# Reading an antibody interface on a plasmid stabilization protein

The antibody Fv studied here covers a largely helical surface on a plasmid stabilization system protein from Candidatus Gottesmanbacteria. Its heavy chain (HC) lies over the hydrophobic part, while its light chain (LC) meets the charged end of a helix.

Target: MFRIVLRNNAKKFLQKLSRDQYLRFSTALHKLSVDPTGGDVKKLRGDLPGAYRLRVGKWRVLFIRKDDERCIDIITIEKRGDIY

Starting design: VH: QVQLVQSGAEVKKPGASVKVSCKASGYTFTEYEYSWVRQAPGQGIEWMGWITDLLSRSNYAQKVQGRVTMTTDRSTSTAYMDLRSLRSDDTAVYYCARSRVVPDEGSDDYSGLDVWGQGTTVTVSS VL: DVVMTQSPLSLPVTLGQPASISCRSSQSLVNSSGTIQLNWFQQRPGQSPRRLIYKVSNRSSGVPDRFSGSGSGTDFTLKISRVEAEDVGFYYCMQSVNHPFTFGGGTKVEIK

The two are predicted to dock like this:
Amino acid sequence: MFRIVLRNNAKKFLQKLSRDQYLRFSTALHKLSVDPTGGDVKKLRGDLPGAYRLRVGKWRVLFIRKDDERCIDIITIEKRGDIY
Amino acid sequence: QVQLVQSGAEVKKPGASVKVSCKASGYTFTEYEYSWVRQAPGQGIEWMGWITDLLSRSNYAQKVQGRVTMTTDRSTSTAYMDLRSLRSDDTAVYYCARSRVVPDEGSDDYSGLDVWGQGTTVTVSS
Amino acid sequence: DVVMTQSPLSLPVTLGQPASISCRSSQSLVNSSGTIQLNWFQQRPGQSPRRLIYKVSNRSSGVPDRFSGSGSGTDFTLKISRVEAEDVGFYYCMQSVNHPFTFGGGTKVEIK
């Protein structure tokens, strides 16, 4: 399994969720930790190498995949349409 | 064979610390969150906090905020609760219990606390 | 925090007779998926709690069918159709809509 690391903005987002929403994200992040290409994942084409987004409902989870460390670095979770 | 086995009873003096372990077996440790509750003699159940291994996150009840640390060790499938600066009113039986946080195909049971440890008696006295 | 209120606090029962325990929540226990997150636990003397009922009326594995749960809105009931000696102990309702999970104050069931 890949290790999940949460940056501060992602931590704050997850802290405020209802239990239902928390379970939804916990499910999605668990699937990501088992298979980083699983779920609604898309590679981002920009200046940020190794960047991906995972869709969870109306939200996008922006992450860096670090295969050599077997780590998924969660940068932020934002509403769709405004994530860089 | 699903079970949670807790560490043994503890007798402590005020001001000391206690660390209770909760070892999981018979299931995938990382698919669950672990709650800690306590029950003072003759009292109801008081929720203390929870932790997930997957997200390395914990959340504590306000009454124990600042005195408690909850951790997990994935390699041993064990959850821990460390309560510091013990007071006589911390005398209680401490329980761990699990709640599924990852979907299991065909299951409708995400309501939590489906399996409990046997409890750990912590006595704080001079 | 969601307040859970149980009644009665003490329930003396005759072996073989039915028993009923009430639980009321301070707010709706319906989650965003439309399920009601009300659970019941049994604690026999000297034992850890065990879950009897989840989602109002679903029996957990290994729980005898003499235990049943019902309710809607904020009012819920646990029934034991015929009380047996092994049913002595404390019973707690609990909501799991949001953290912190909160418990009712408990109901002591004892044989009179």

Numbering runs sequentially along each chain. Binder residues carry HC or LC, and unprefixed residues are the target's. All structures and binding effects, however plausible, are computed predictions rather than measurements.

## 1. HC E33Y and HC P103S

HC Glu33, in CDR-H1, grazes Arg19 and Tyr22, while HC Pro103, in CDR-H3, rests on Thr27. By the model, the mutant is far less likely to bind than the starting design. It has no reliable pose, so lost charge and a loosened loop are only possible explanations.

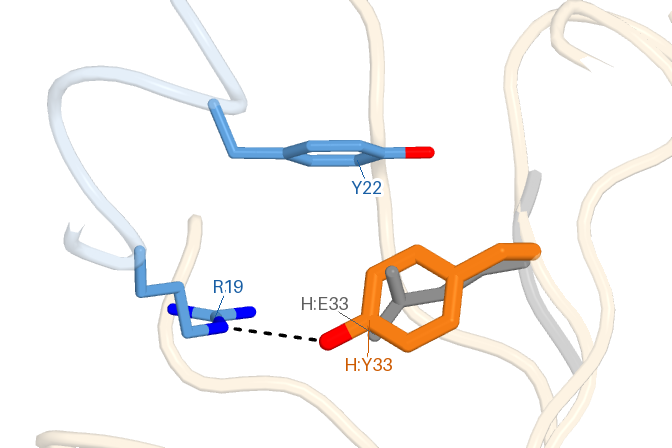
HC E33Y near Arg19 and Tyr22, with the old side chain gray, the new one orange and target residues blue. Throughout, dashed lines are the polar contacts of just the one model drawn; a bond that most other predictions lack is treated as absent in the text.

## 2. HC V102I and LC N31K

HC Val102 lies against His30, and LC Asn31, in CDR-L1, against Asp20. The model rates this mutant less likely to bind. Both contacts survive and the lysine gains a salt bridge to Asp20, but hydrogen bonds from LC Ser32 to Asp20 and the HC Val101 backbone to Ser26 disappear, perhaps outweighing that gain.

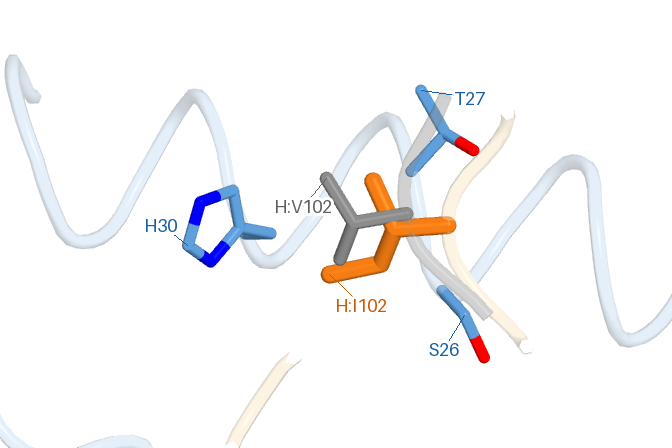
HC V102I with Ser26, Thr27 and His30.

## 3. LC N31G and LC S96L

LC Asn31 contacts Asp20, and LC Ser96, in CDR-L3, only brushes Arg19. Binding becomes less likely in the model. No dependable pose emerges to show whether the missing side chain or the added bulk matters.

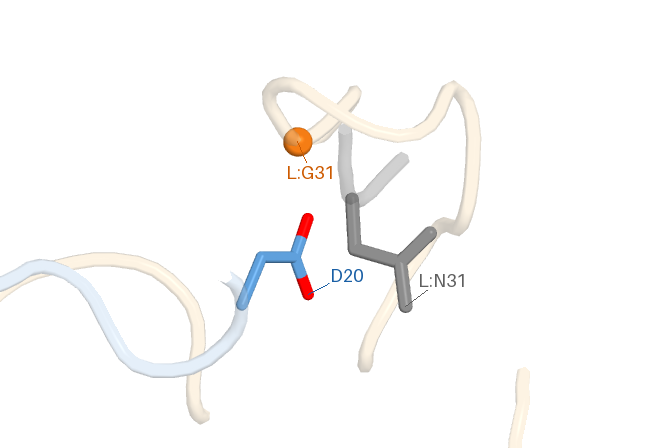
LC N31G beside Asp20.

## 4. HC E33I and HC L54F

HC Glu33 skims Arg19 and Tyr22, and HC Leu54, in CDR-H2, leans on His30. This pair is predicted to be far less likely to bind. The pose is uncertain, though removing the acid near Arg19 or crowding His30 could contribute.

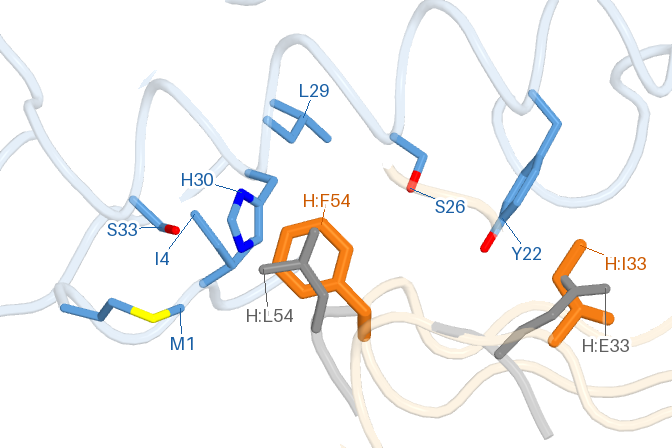
HC L54F and HC E33I with target residues including Tyr22, Ser26 and His30.

## 5. HC L55F and HC D104T

HC Leu55 nestles against Tyr22 and Leu29, whereas HC Asp104 has no lasting target contact. The modelled likelihood of binding is about unchanged. Phenylalanine additionally reaches Ile4, Leu6 and Ser26, and threonine stays clear. The hydrophobic patch apparently has room for a ring, without evident benefit.

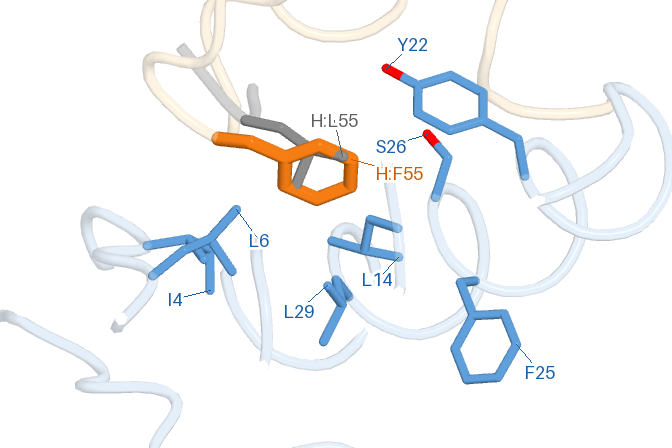
HC L55F among target residues including Ile4, Leu6, Tyr22 and Leu29.

## 6. HC L55A and HC V101L

HC Leu55 covers Tyr22 and Leu29; HC Val101 touches Leu23 and hydrogen-bonds to Ser26 through its backbone. The model finds the mutant less likely to bind and cannot place it reliably. Alanine may leave the hydrophobic patch underfilled, though the edits are not separated.

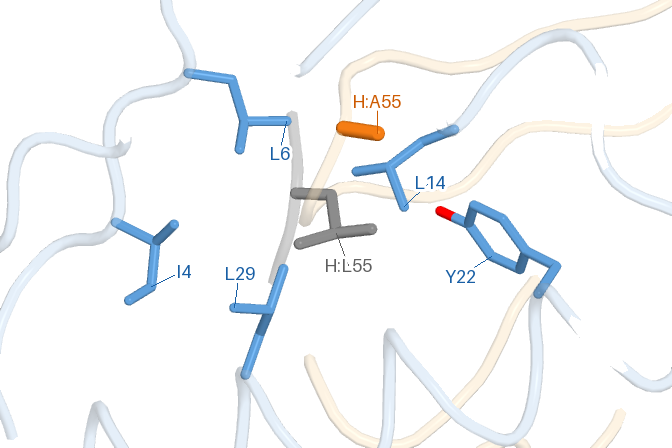
HC L55A with Ile4, Leu6, Leu14, Tyr22 and Leu29.

## 7. HC L54G and LC F101L

HC Leu54 meets His30, and LC Phe101 lies against Arg19. Again the prediction is a design less likely to bind. Both edits shrink a contacting side chain, which could cost packing, but no trustworthy pose confirms this.

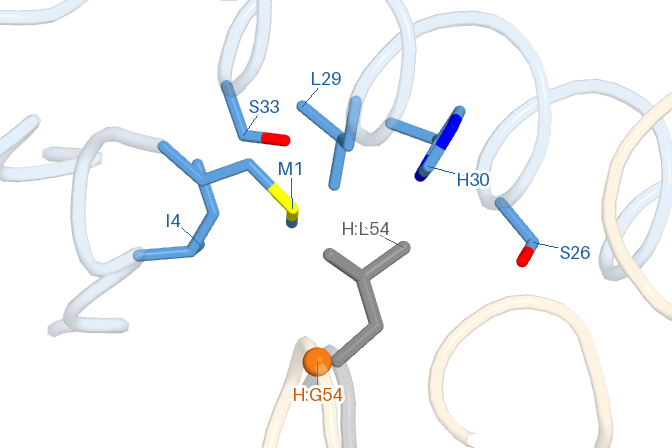
HC L54G, laid onto the earlier design's pose, with target residues including Ser26, Leu29 and His30.

## 8. HC R57Q and HC S111T

HC Arg57, in CDR-H2, touches Gln15 and hydrogen-bonds to the Leu14 backbone; HC Ser111, in CDR-H3, makes no steady contact. By the model, this mutant is far more likely to bind, and it becomes the best design so far.

Glutamine packs against Leu6 and Leu14 and hydrogen-bonds to Tyr22 and the Lys11 backbone, while threonine grazes Arg19. HC Leu55 now reaches Ile4, and the HC Arg100 backbone bonds to Arg19. A shorter, neutral residue may suit this partly hydrophobic spot near a lysine, although either edit could contribute.

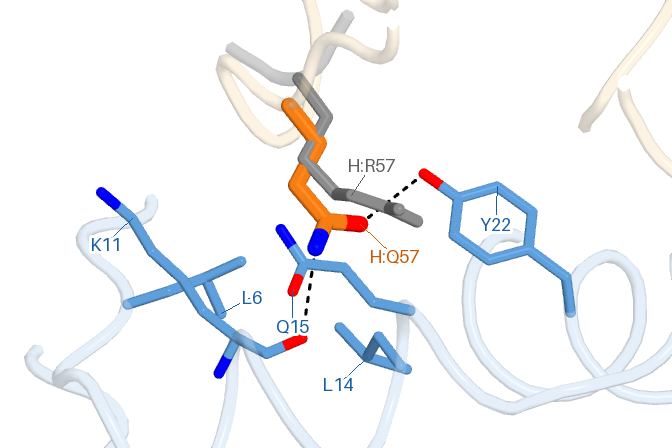
HC R57Q with Leu6, Lys11, Leu14, Gln15 and Tyr22.

## 9. HC T30I and HC T52E

HC Thr30, in CDR-H1, brushes Met1 and His30, and HC Thr52, in CDR-H2, rests on Tyr22. Together the edits make binding more likely in the model, and both are kept.

Isoleucine packs against Met1, and glutamate hydrogen-bonds to Tyr22, whose hydroxyl is a natural partner for a carboxylate. These matches plausibly compensate as HC Gln57 trades Leu6, Lys11 and Leu14 for packing on Tyr22.

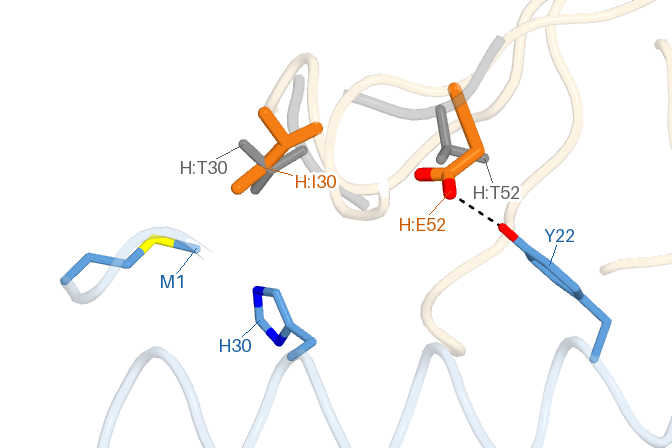
HC T30I and HC T52E with Met1, Tyr22 and His30.

## 10. HC E52D and LC N98Q

HC Glu52 bonds to Tyr22, while LC Asn98, in CDR-L3, touches Ser18 and hydrogen-bonds to the Arg19 backbone. The mutant is less likely to bind than the best design so far, by the model. Aspartate retains the Tyr22 bond, but glutamine loses steady contact, and the HC Arg100 backbone releases Arg19. The longer amide may fit poorly here.

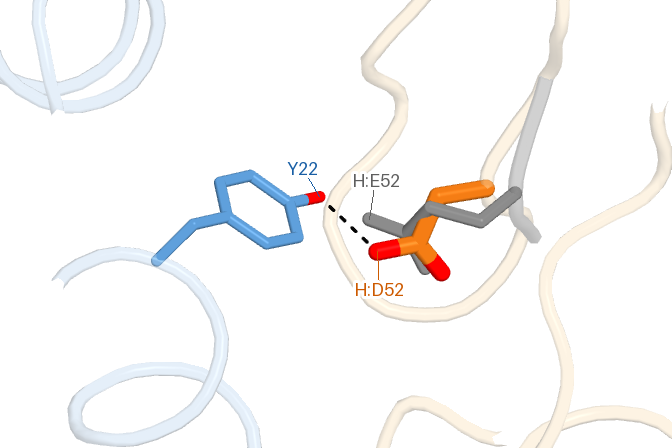
HC E52D beside Tyr22.

## 11. HC R100K and HC V101W

In CDR-H3, HC Arg100 and HC Val101 make backbone hydrogen bonds to Arg19 and Ser26, respectively, and the valine touches Leu23. The model judges binding far less likely. Tryptophan keeps valine's contacts and adds Tyr22, but lysine lacks the Arg19 bond, and HC Leu54 leaves Ser26. The large ring may displace its neighbours.

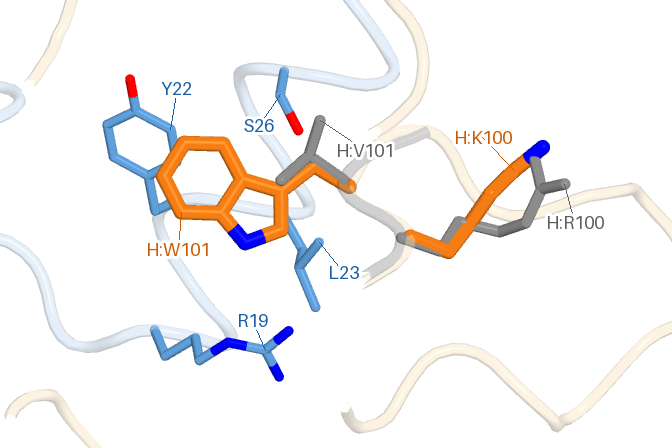
HC V101W and HC R100K with Arg19, Tyr22, Leu23 and Ser26.

## 12. HC S99T and LC N31D

HC Ser99, in CDR-H3, skims Arg19, and LC Asn31 sits against Asp20. The mutant is predicted to be about as likely to bind. Both contacts persist, although aspartate puts like charges together. Its similarity in shape to asparagine may explain the tolerance.

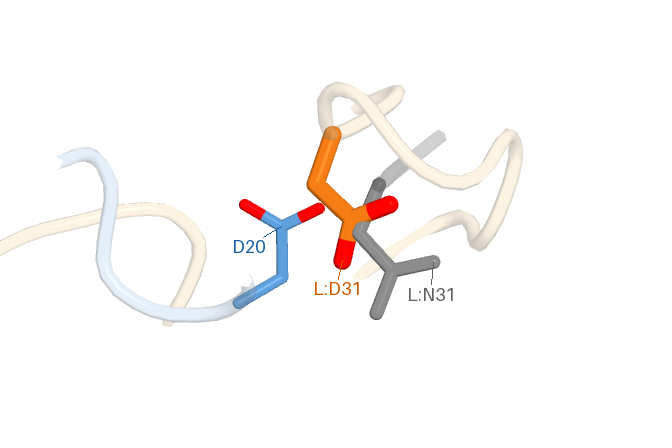
LC N31D beside Asp20.

## 13. HC S99A and LC V97Q

HC Ser99 and LC Val97, in CDR-L3, each graze Arg19. The modelled chance of binding hardly moves. The backbones of LC Gln97 and HC Thr111 gain hydrogen bonds to Arg19, while LC Asn98 loses its own and HC Val101 leaves Leu23. Gains and losses may cancel.

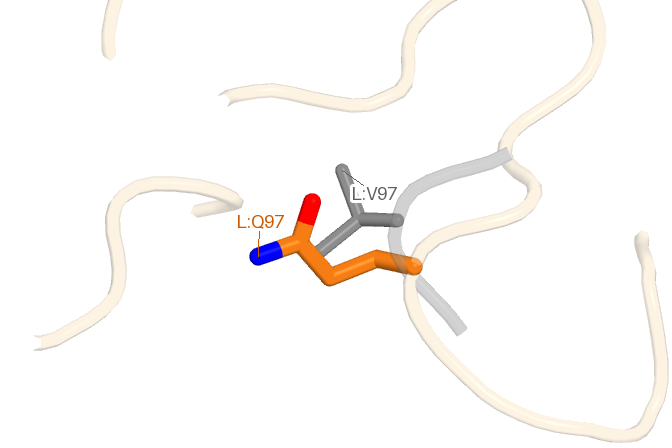
LC V97Q, with no target residue close enough to be drawn.

## 14. HC V101L and HC Y110I

HC Val101 touches Leu23 and bonds to Ser26; HC Tyr110, also in CDR-H3, makes a backbone hydrogen bond to Arg19. This combination is more likely to bind, by the model, and both edits carry forward.

Leucine packs against Tyr22 and Ser26 while isoleucine takes over Leu23, preserving both backbone bonds. HC Thr111 gains a backbone bond to Arg19, and LC Ser32 bonds to Gln21. The aliphatic pair seems to share the helix face well. V101L also appears in mutant 6, so its context probably matters.

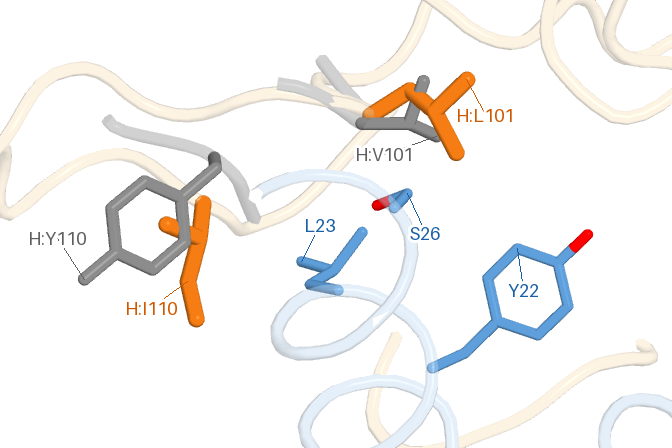
HC V101L and HC Y110I with Tyr22, Leu23 and Ser26.

## 15. HC L101Y and LC S32G

HC Leu101 lies against Tyr22 and Ser26, and LC Ser32 hydrogen-bonds to Asp20 and Gln21. The model makes this mutant far less likely to bind. Tyrosine adds Leu23, but glycine retains only the backbone bond to Asp20, and HC Leu54 and HC Gln57 lose contacts. Aromatic bulk, the missing hydroxyl or both may be responsible.

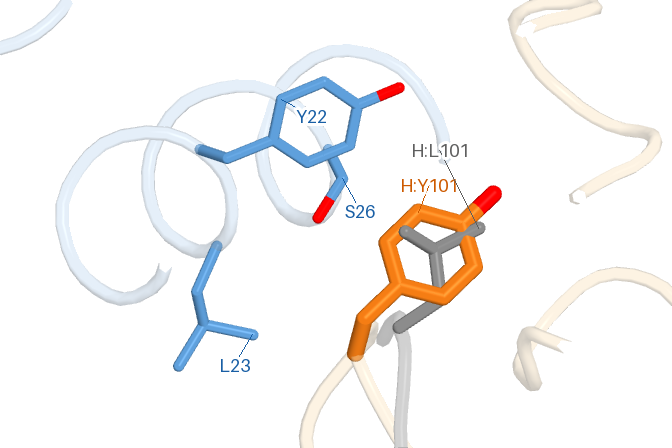
HC L101Y with Tyr22, Leu23 and Ser26.

## 16. HC R100K and HC I110F

Both original residues bond to Arg19 through their backbones, and HC Ile110 also touches Leu23. Binding is about equally likely in the model. The Leu23 contact goes, but both bonds survive, as backbone interactions can when side chains change. This tolerance of lysine points toward tryptophan as the difficulty in mutant 11.

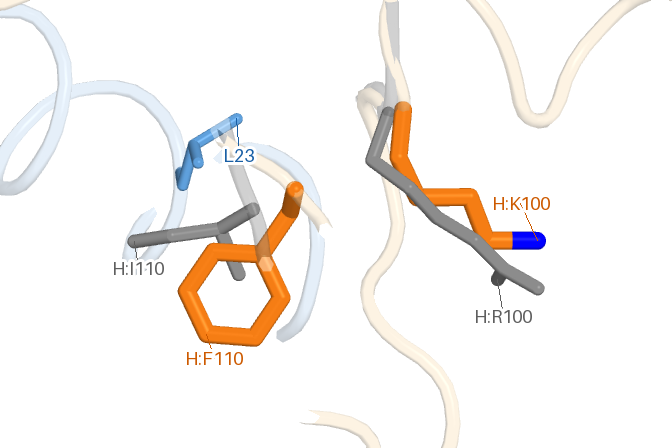
HC I110F and HC R100K near Leu23.

## 17. HC E33Y and LC F101Y

HC Glu33 now forms a salt bridge with Arg19, and LC Phe101 packs against the same arginine. By the model, the mutant is less likely to bind. Both tyrosines merely brush Arg19, and the HC Arg100 backbone bond disappears. Losing the acid is a plausible cause, consistent with mutants 1 and 4, though never isolated.

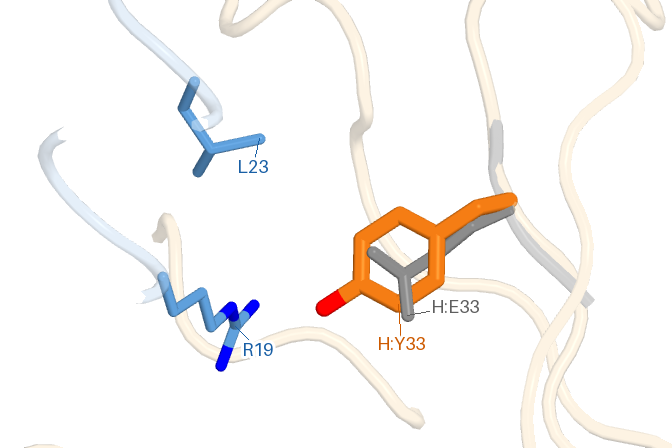
HC E33Y with Arg19 and Leu23.

## What the target wants

The best design overall is mutant 14, carrying HC T30I, T52E, R57Q, V101L, Y110I and S111T. It has a confidently modelled interface and is predicted to be far more likely to bind than the start.

Final design: VH: QVQLVQSGAEVKKPGASVKVSCKASGYTFIEYEYSWVRQAPGQGIEWMGWIEDLLSQSNYAQKVQGRVTMTTDRSTSTAYMDLRSLRSDDTAVYYCARSRLVPDEGSDDITGLDVWGQGTTVTVSS VL: DVVMTQSPLSLPVTLGQPASISCRSSQSLVNSSGTIQLNWFQQRPGQSPRRLIYKVSNRSSGVPDRFSGSGSGTDFTLKISRVEAEDVGFYYCMQSVNHPFTFGGGTKVEIK

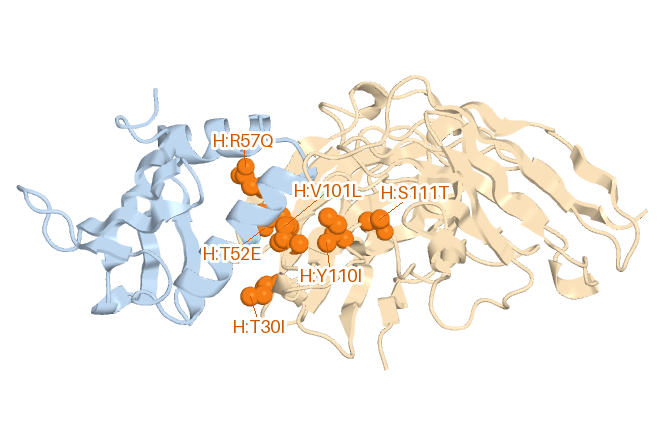
The final complex, with the target pale blue, the binder pale orange and side chains that differ from the start as orange spheres.

The predictions favor surrounding Arg19 with an acid at HC 33, phenylalanine at LC 101, asparagine at LC 98 and backbone hydrogen bonds from CDR-H3. Around Tyr22, they favor HC Trp50, glutamate at HC 52, glutamine at HC 57 and leucine at HC 101. Hydrophobic side chains at HC 30, 54, 55 and 110 cover Met1, His30, Leu29 and Leu23, respectively, while serine at LC 32 serves Asp20 and Gln21.

They disfavor large aromatics at HC 101, removing the HC 33 acid, and trimming HC 54, HC 55, LC 31 or LC 32 to glycine or alanine. Because every mutant pairs two edits, these preferences remain inferences.